Antibody Fv design against a bacterial DUF4397 domain-containing protein

This site on the DUF4397 domain-containing protein offers little hydrophobic surface to bury. Its loops and strands are rich in threonine, serine and aspartate, so a binder must replace the water around many small polar groups with suitable partners. The structures and binding outcomes here are computational estimates, and none has been measured.

Target sequence: MPTSLPIDSQGNAIPALRPRPDHAFEVTIDSTSTRTATAFAADTQVISLYATADAKIALGDSTVTATTGDHFIPAGQYLYFAIGNKMRTRASHLAVIATSDGGTLHISELD

Starting Fv: VH: EVQLQQSGAELVKPGASVKLSCTASGFKYPDLYAHWVKQRPEQGLEWIGRIFSETGNTKYDPKFQGKATITADTSSNAAYLQLSSLTSEDTAVYFCARIEGIDDYWGQGTLVTVSS VL: DIVLTQSPASLAVSLGQRATISCRASESVTLSNTILMHWYQQKPGQPPKLLIYRNDQLQSGIPTRFSGSGSRTDFTLTINPVEADDVATYYCQQSKNLTWAFGGGTKLEIK

Predicted structure:
């Protein structure tokens, strides 16, 4: 894969996100809510998710918990979510809860 | 107030079947899953299995495969445990447990007595 | 299937002393850096009551004289100091992969 951003017909860079080095995490998908241990880096605005089992997630602060009313994510797919920036309410943590089986939620911060 | 209400005590004959119920009330969100646990008189806790209420997905401890069947009815917010081919070894208290967030909730238990 | 072996089966402790209960798992109860081992108290005629979740996390409303520790396959519940209200049976429980197993139980009595 090229290391430089592709360009459109106007010469403008097409934004592409890349995983930040040393910013990969695992969170257990369990019957009780689990959460990222530390805050996402202050300059991270987008994360990627990959779950090994179906789950529900919630974004929030260091106290966030996931419930059955939170956002569904399917196993086996890369998903990309904004977590906000300093101009908007920003999530620092992610919580996850199982919907059928246990597993692992893989999270990467992107830039 | 959050509660799990289990069905009443059962006195049944060997070889019969019984179906126990566990109804949830006061939960803010739909349950993720419900568990069933067996406890024979003066004995320890044995996990039977669990169900994810919305999909009906189940898993069982191998020793209860063929003995126990767990189902759920989301419209009544209830989970059920059916026990088949009852023997004296099935005489026990049966608990249901449900999970919400980091909290677990337990029913009061249902006594099943298998007697000829 | 994960087998949990509790010891001792029964324990008599004087008021104000320390009680130590052990639980050994037949294989790791860790998933994605989360230790999925829990401790329950059960008094006669009552359902089990969660004391400690994820090895060392005190459940809300449980006195701080209860604590959990351990790693990999070896886990300990400590009650210090023991009080009269602590007369009960204690169970370890694992929840890895959304399946449960209980230890055989430890009956605590006051000398």
């Amino acid at each position: 894969m090229p290391t430089s951003l592709p360009i459109d017909s106007q010469g403008n860079a097409i934004p592409a996100l890349r995983p930040r080095p040393d910013h990969a995490f695992e969170v257990t998908i369990d019957s009780t809510s689990t959460r990222t241990a530390t805050a996402f880096a202050a300059d991270t605005q987008v994360i990627s998710l990959y779950a090994t089992a179906d789950a529900k997630i919630a974004l929030g602060d260091s106290t966030v918990t996931a419930t059955t009313g939170d956002h569904f994510i399917p196993a086996g797919q890369y998903l990309y979510f904004a977590i906000g920036n300093k101009m908007r309410t920003r999530a620092s943590h992610l919580a996850v809860i199982a919907t059928s089986d246990g597993g692992t939620l893989h999270i990467s911060e992107l830039d | 107030e959050v509660q799990l209400q289990q069905s009443g005590a059962e006195l049944v004959k060997p070889g019969a079947s019984v179906k126990l119920s566990c109804t949830a009330s006061g939960f803010k969100y739909p349950d993720l899953y419900a568990h069933w646990v067996k406890q024979r008189p003066e004995q320890g806790l044995e996990w039977i299995g669990r169900i994810f209420s919305e999909t009906g997905n189940t898993k069982y401890d191998p020793k209860f495969q063929g003995k126990a069947t767990i189902t759920a009815d989301t419209s009544s917010n209830a989970a059920y445990l059916q026990l088949s081919s009852l023997t004296s070894e099935d005489t026990a208290v049966y608990f249901c447990a449900r999970i919400e967030g980091i909290d677990d909730y337990w029913g009061q238990g249902t006594l099943v007595t298998v007697s000829s | 299937d994960i087998v949990l072996t509790q010891s001792p089966a029964s324990l008599a402790v004087s008021l104000g002393q320390r009680a130590t209960i052990s639980c050994r798992a037949s294989e790791s109860v860790t998933l994605s850096n989360t230790i999925l081992m829990h401790w329950y108290q059960q008094k006669p005629g009552q359902p089990p009551k969660l004391l400690i979740y994820r090895n060392d996390q005190l459940q809300s409303g449980i006195p701080t004289r209860f604590s959990g520790s351990g790693s990999r396959t070896d886990f300990t519940l400590t009650i210090n100091p023991v009080e009269a209200d602590d007369v009960a049976t204690y169970y370890c429980q694992q929840s890895k992969n959304l399946t449960w197993a209980f230890g055989g139980g430890t009956k605590l009595e006051i000398k």

Numbering runs sequentially along each chain rather than following an antibody scheme. Each trial modifies the running best and is compared with it.

Trial 1. Light-chain S32G with S95D is expected to reduce affinity sharply. Light-chain S32, in CDR-L1, lies against target T28 and hydrogen-bonds to T28 and T104. Glycine removes its hydroxyl, while light-chain D95 puts a negative charge near target D30. Either could be costly, but the variant has no reliable modelled pose. The starting design remains the running best.

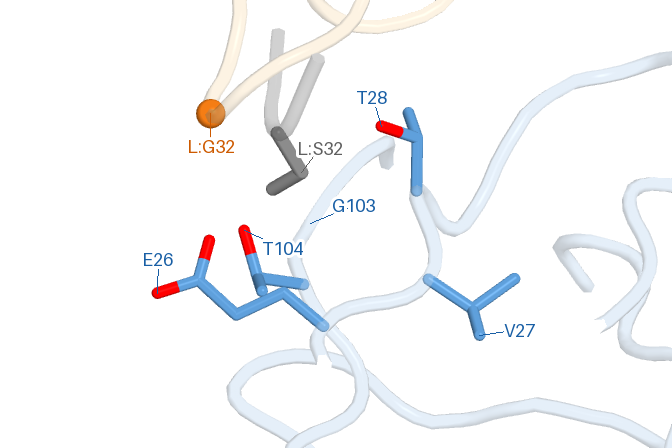
Light-chain S32G near target E26, T28 and T104, with the old side chain in gray, the new in orange and target residues in blue. Each close-up shows one of several predicted models, with close polar atoms joined by dashes; the discussion ignores those that don't recur across predictions.

Trial 2. Heavy-chain F52H with light-chain S32D also brings a large predicted loss of affinity and is dropped. Heavy-chain F52, in CDR-H2, rests on target T99, and histidine offers a smaller, more polar ring. The light-chain aspartate may be repelled by target E26. No dependable pose emerges to test either idea.

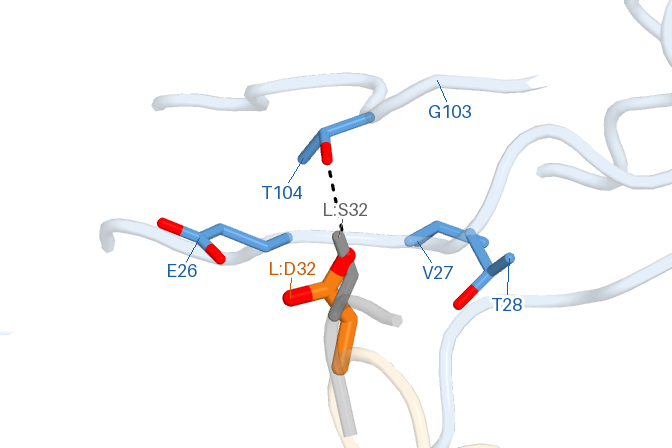
Light-chain S32D beside target E26, T28 and T104.

Trial 3. Heavy-chain Y33L and I99H are together expected to enhance affinity. Leucine gives up the tyrosine's hydrogen bond to target S31, and histidine, like the isoleucine before it, only grazes S31 and T32. The visible gain lies elsewhere: light-chain R54 adds a salt bridge to target D30 and a hydrogen bond to T34, perhaps because the loop settles differently. Both substitutions enter the running best.

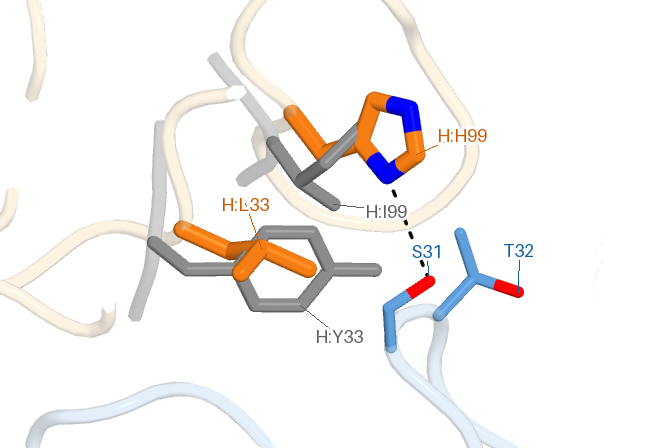
Heavy-chain Y33L and I99H next to target S31 and T32.

Trial 4. With heavy-chain N57L and light-chain L98N, predicted affinity is essentially unchanged. Heavy-chain position 57 loosens its contact with target S100. In CDR-L3, asparagine trades leucine's packing on target D30, D101 and G102 for hydrogen bonds to the S31 and S100 backbone. Light-chain R54 loses its new contacts, so gains and losses may cancel. Neither substitution is kept.

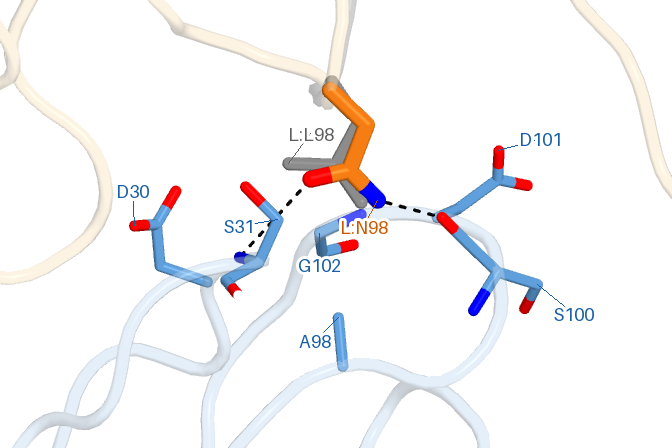
Light-chain L98N among target D30, S31, S100, D101 and G102.

Trial 5. Light-chain S32E plus R54S is expected to reduce affinity severely, and the pair is discarded. R54, in CDR-L2, pairs with target D30 and hydrogen-bonds along T32, S33 and T34, a reach and charge that serine lacks. Glutamate again brings an acid near target E26. These explanations are tentative, since the variant cannot be placed with confidence.

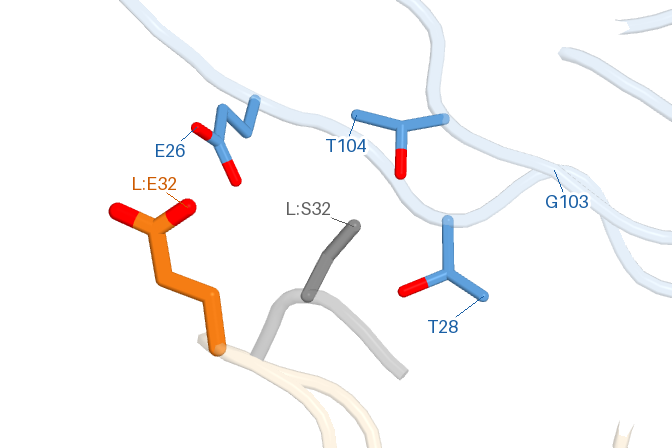
Light-chain S32E, laid onto the earlier design's pose, near target E26, T28 and T104.

Trial 6. For heavy-chain L32T with T55D, the prediction is enhanced affinity. Threonine in CDR-H1 sits against target T68, which leucine only brushed. Aspartate in CDR-H2 hydrogen-bonds to target S100, while neighboring heavy-chain E54 and N57 gain hydrogen bonds to T99 and S100. This network plausibly suits the hydroxyl-rich loop. Both substitutions carry forward.

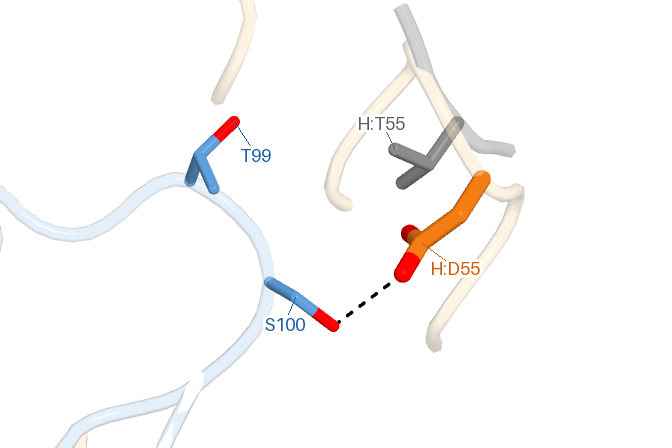
Heavy-chain T55D beside target T99 and S100.

Trial 7. Heavy-chain F52W and light-chain L31F are expected to reduce affinity. Tryptophan keeps the packing on target A98, T99 and S100 and adds a backbone hydrogen bond, while phenylalanine preserves leucine's contacts with T28 and G103. However, heavy-chain P30 and T32 lose hold of target T68, suggesting that the added bulk shifts the fit. The running best stands.

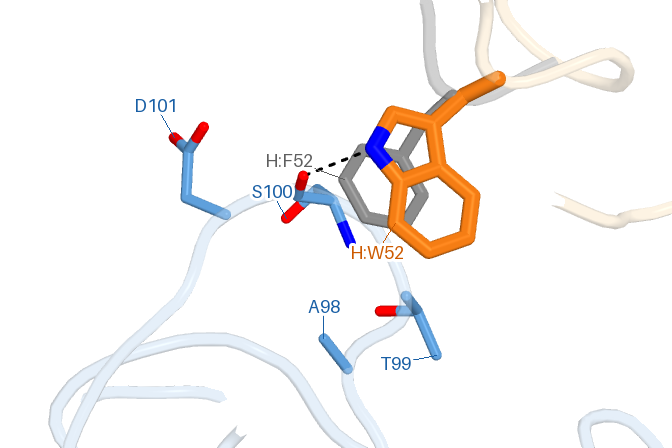
Heavy-chain F52W against target A98, T99, S100 and D101.

Trial 8. Predicted affinity falls with heavy-chain T32D and D55N, so neither is retained. Position 32 still contacts target T68. Asparagine at 55 bonds to the target T99 backbone instead of S100, and the hydrogen bonds from heavy-chain E54 and N57 to that loop disappear. Losing this network may explain the decline.

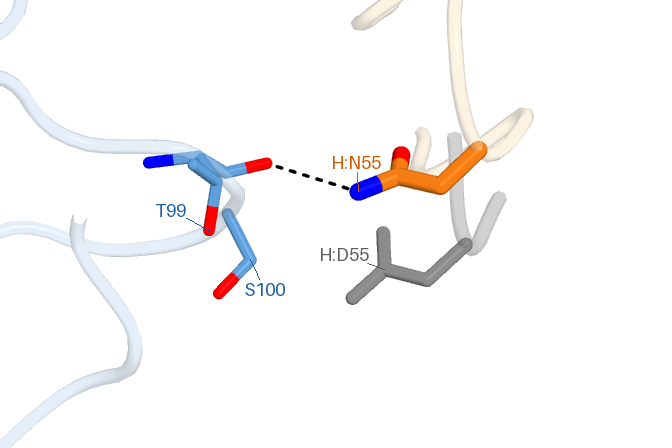
Heavy-chain D55N next to target T99 and S100.

Trial 9. Heavy-chain D31P with G101A is expected to enhance affinity greatly. Position 31 makes no lasting target contact before or after. In CDR-H3, A101 forms a backbone-to-backbone hydrogen bond with target S33, which glycine only skimmed. Proline and alanine both restrict backbone motion and may hold their loops in shape. Contacts alone do not explain so large a gain, as some hydrogen bonds are lost and heavy-chain D55 approaches the like-charged target D54. This variant becomes the running best.

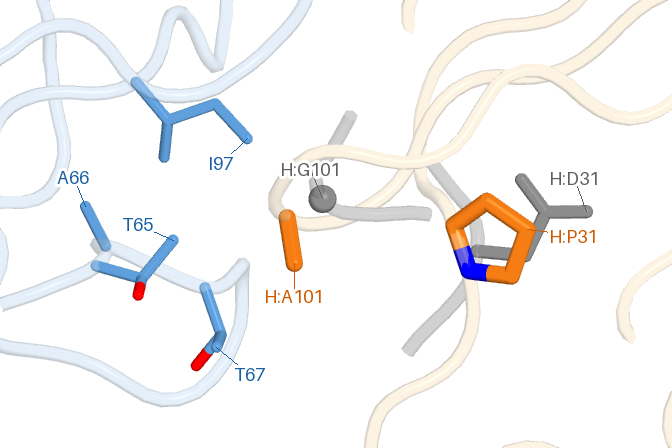
Heavy-chain G101A and D31P, shown with target T65, A66, T67 and I97.

Trial 10. Combining heavy-chain H99V with light-chain S32A is expected to reduce affinity substantially. In the running best, the histidine hydrogen-bonds to target S31 and the serine to E26 and T104. The replacements still pack, but their side chains cannot make those bonds. Heavy-chain E100 also releases target T67 and T68. Lost polar pairing is the likely cost, and both substitutions are set aside.

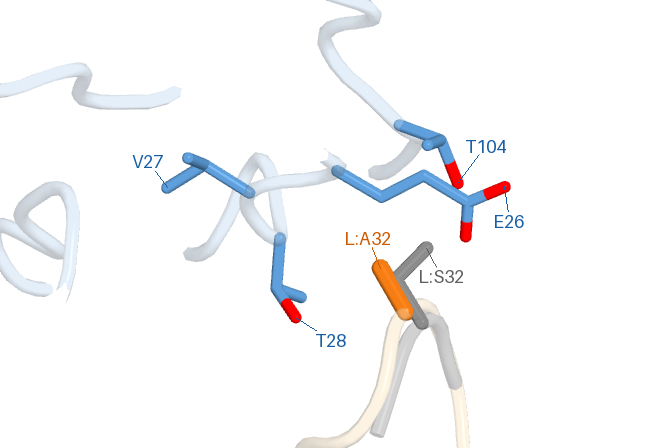
Light-chain S32A facing target E26, T28 and T104.

Trial 11. Heavy-chain N57Q and D103T give a steep drop in predicted affinity and are not kept. Glutamine retains the amide but loses asparagine's hydrogen bond to the target S100 backbone, perhaps because it is too long. Heavy-chain E54 also loses its bond to target T99. Position 103 stays marginal to target T32, though removing its charge could affect CDR-H3 itself.

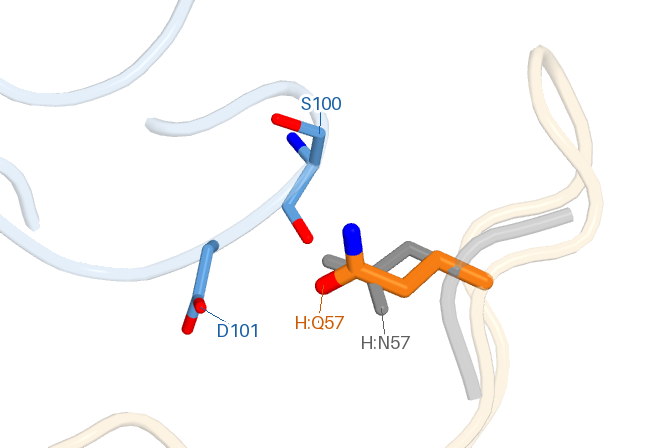
Heavy-chain N57Q near target S100 and D101.

Trial 12. Heavy-chain I102V with light-chain T34D is expected to leave affinity about the same. Valine, like isoleucine, only skims target T32, S33 and T65. Aspartate preserves threonine's hydrogen bond and packing with target T28. The running best is unchanged.

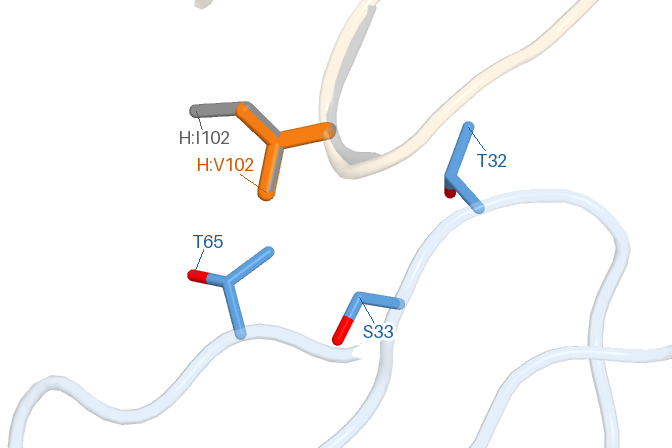
Heavy-chain I102V near target T32, S33 and T65.

Trial 13. A large reduction in affinity is expected from heavy-chain F52L with H99L. Phenylalanine spans target A98 through D101, whereas leucine reaches only S100, and heavy-chain E54 loses its links to target K56 and T99. Leucine at 99 keeps the packing but cannot hydrogen-bond to target S31. Either loss could matter, and the pair is dropped.

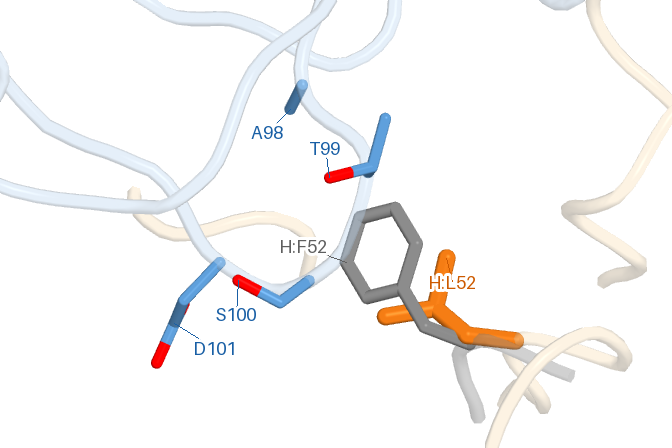
Heavy-chain F52L beside target A98, T99, S100 and D101.

Trial 14. Heavy-chain N57M plus K59H is expected to reduce affinity. Methionine gives up the hydrogen bond to the target S100 backbone, and the shorter, mostly neutral histidine loses lysine's salt bridge to target D101. Heavy-chain D55 also stops bonding to S100, so CDR-H2 probably grips this loop less well. Neither substitution carries forward.

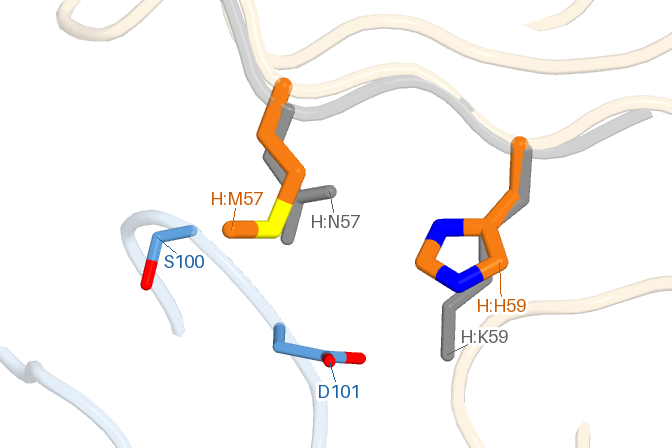
Heavy-chain N57M and K59H with target S100 and D101.

Trial 15. Heavy-chain R50H with light-chain L98H is expected to reduce affinity markedly and is discarded. The arginine forms a salt bridge with target D101, and the leucine lies against S31, D101 and G102. Histidines may disturb both sides of this acidic residue, though no trustworthy pose is available to show it.

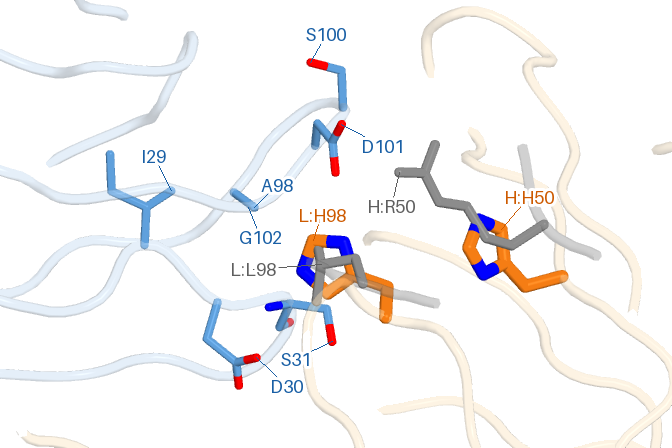
Light-chain L98H and heavy-chain R50H around target D30, S31, S100, D101 and G102.

The best design overall comes from trial 9. It carries heavy-chain D31P, T32 in place of leucine, Y33L, T55D, I99H and G101A, with the light chain unchanged. Its interface is modelled with confidence, and its predicted affinity is far above that of the starting design.

Final Fv: VH: EVQLQQSGAELVKPGASVKLSCTASGFKYPPTLAHWVKQRPEQGLEWIGRIFSEDGNTKYDPKFQGKATITADTSSNAAYLQLSSLTSEDTAVYFCARHEAIDDYWGQGTLVTVSS VL: DIVLTQSPASLAVSLGQRATISCRASESVTLSNTILMHWYQQKPGQPPKLLIYRNDQLQSGIPTRFSGSGSRTDFTLTINPVEADDVATYYCQQSKNLTWAFGGGTKLEIK

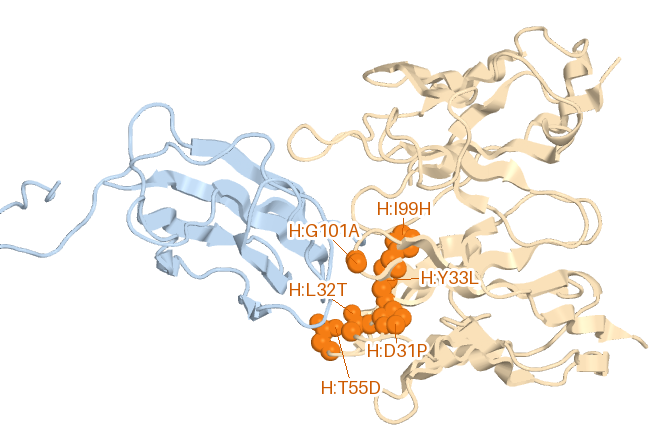
The whole final complex, with the target in pale blue, the binder in pale orange and side chains that differ from the start as orange spheres.

Because the substitutions come in pairs, individual contributions remain inferences. The predictions favor long, positive side chains at the target's aspartates: heavy-chain R50 and K59 for D101, and light-chain R54 for D30. Along the target's A98–D101 loop, they favor phenylalanine at heavy-chain 52, supported by the polar E54, D55 and N57, with E54 also pairing with target K56. Target S31 is served by a hydrogen-bonding histidine at heavy-chain 99, and target T68 by heavy-chain T32 and E100. Heavy-chain P31 and A101, both less flexible than the residues they replace, are favored together.

On the light chain, the predictions favor a small hydroxyl at position 32, facing target E26 and T104. Every pair that replaces this serine fares far worse, whereas light-chain T34D and heavy-chain I102V appear tolerated. The changes to avoid are removing that hydroxyl, shortening the basic side chains, resizing heavy-chain F52, and replacing hydrogen-bonding side chains with purely hydrophobic ones once their bonds are in place.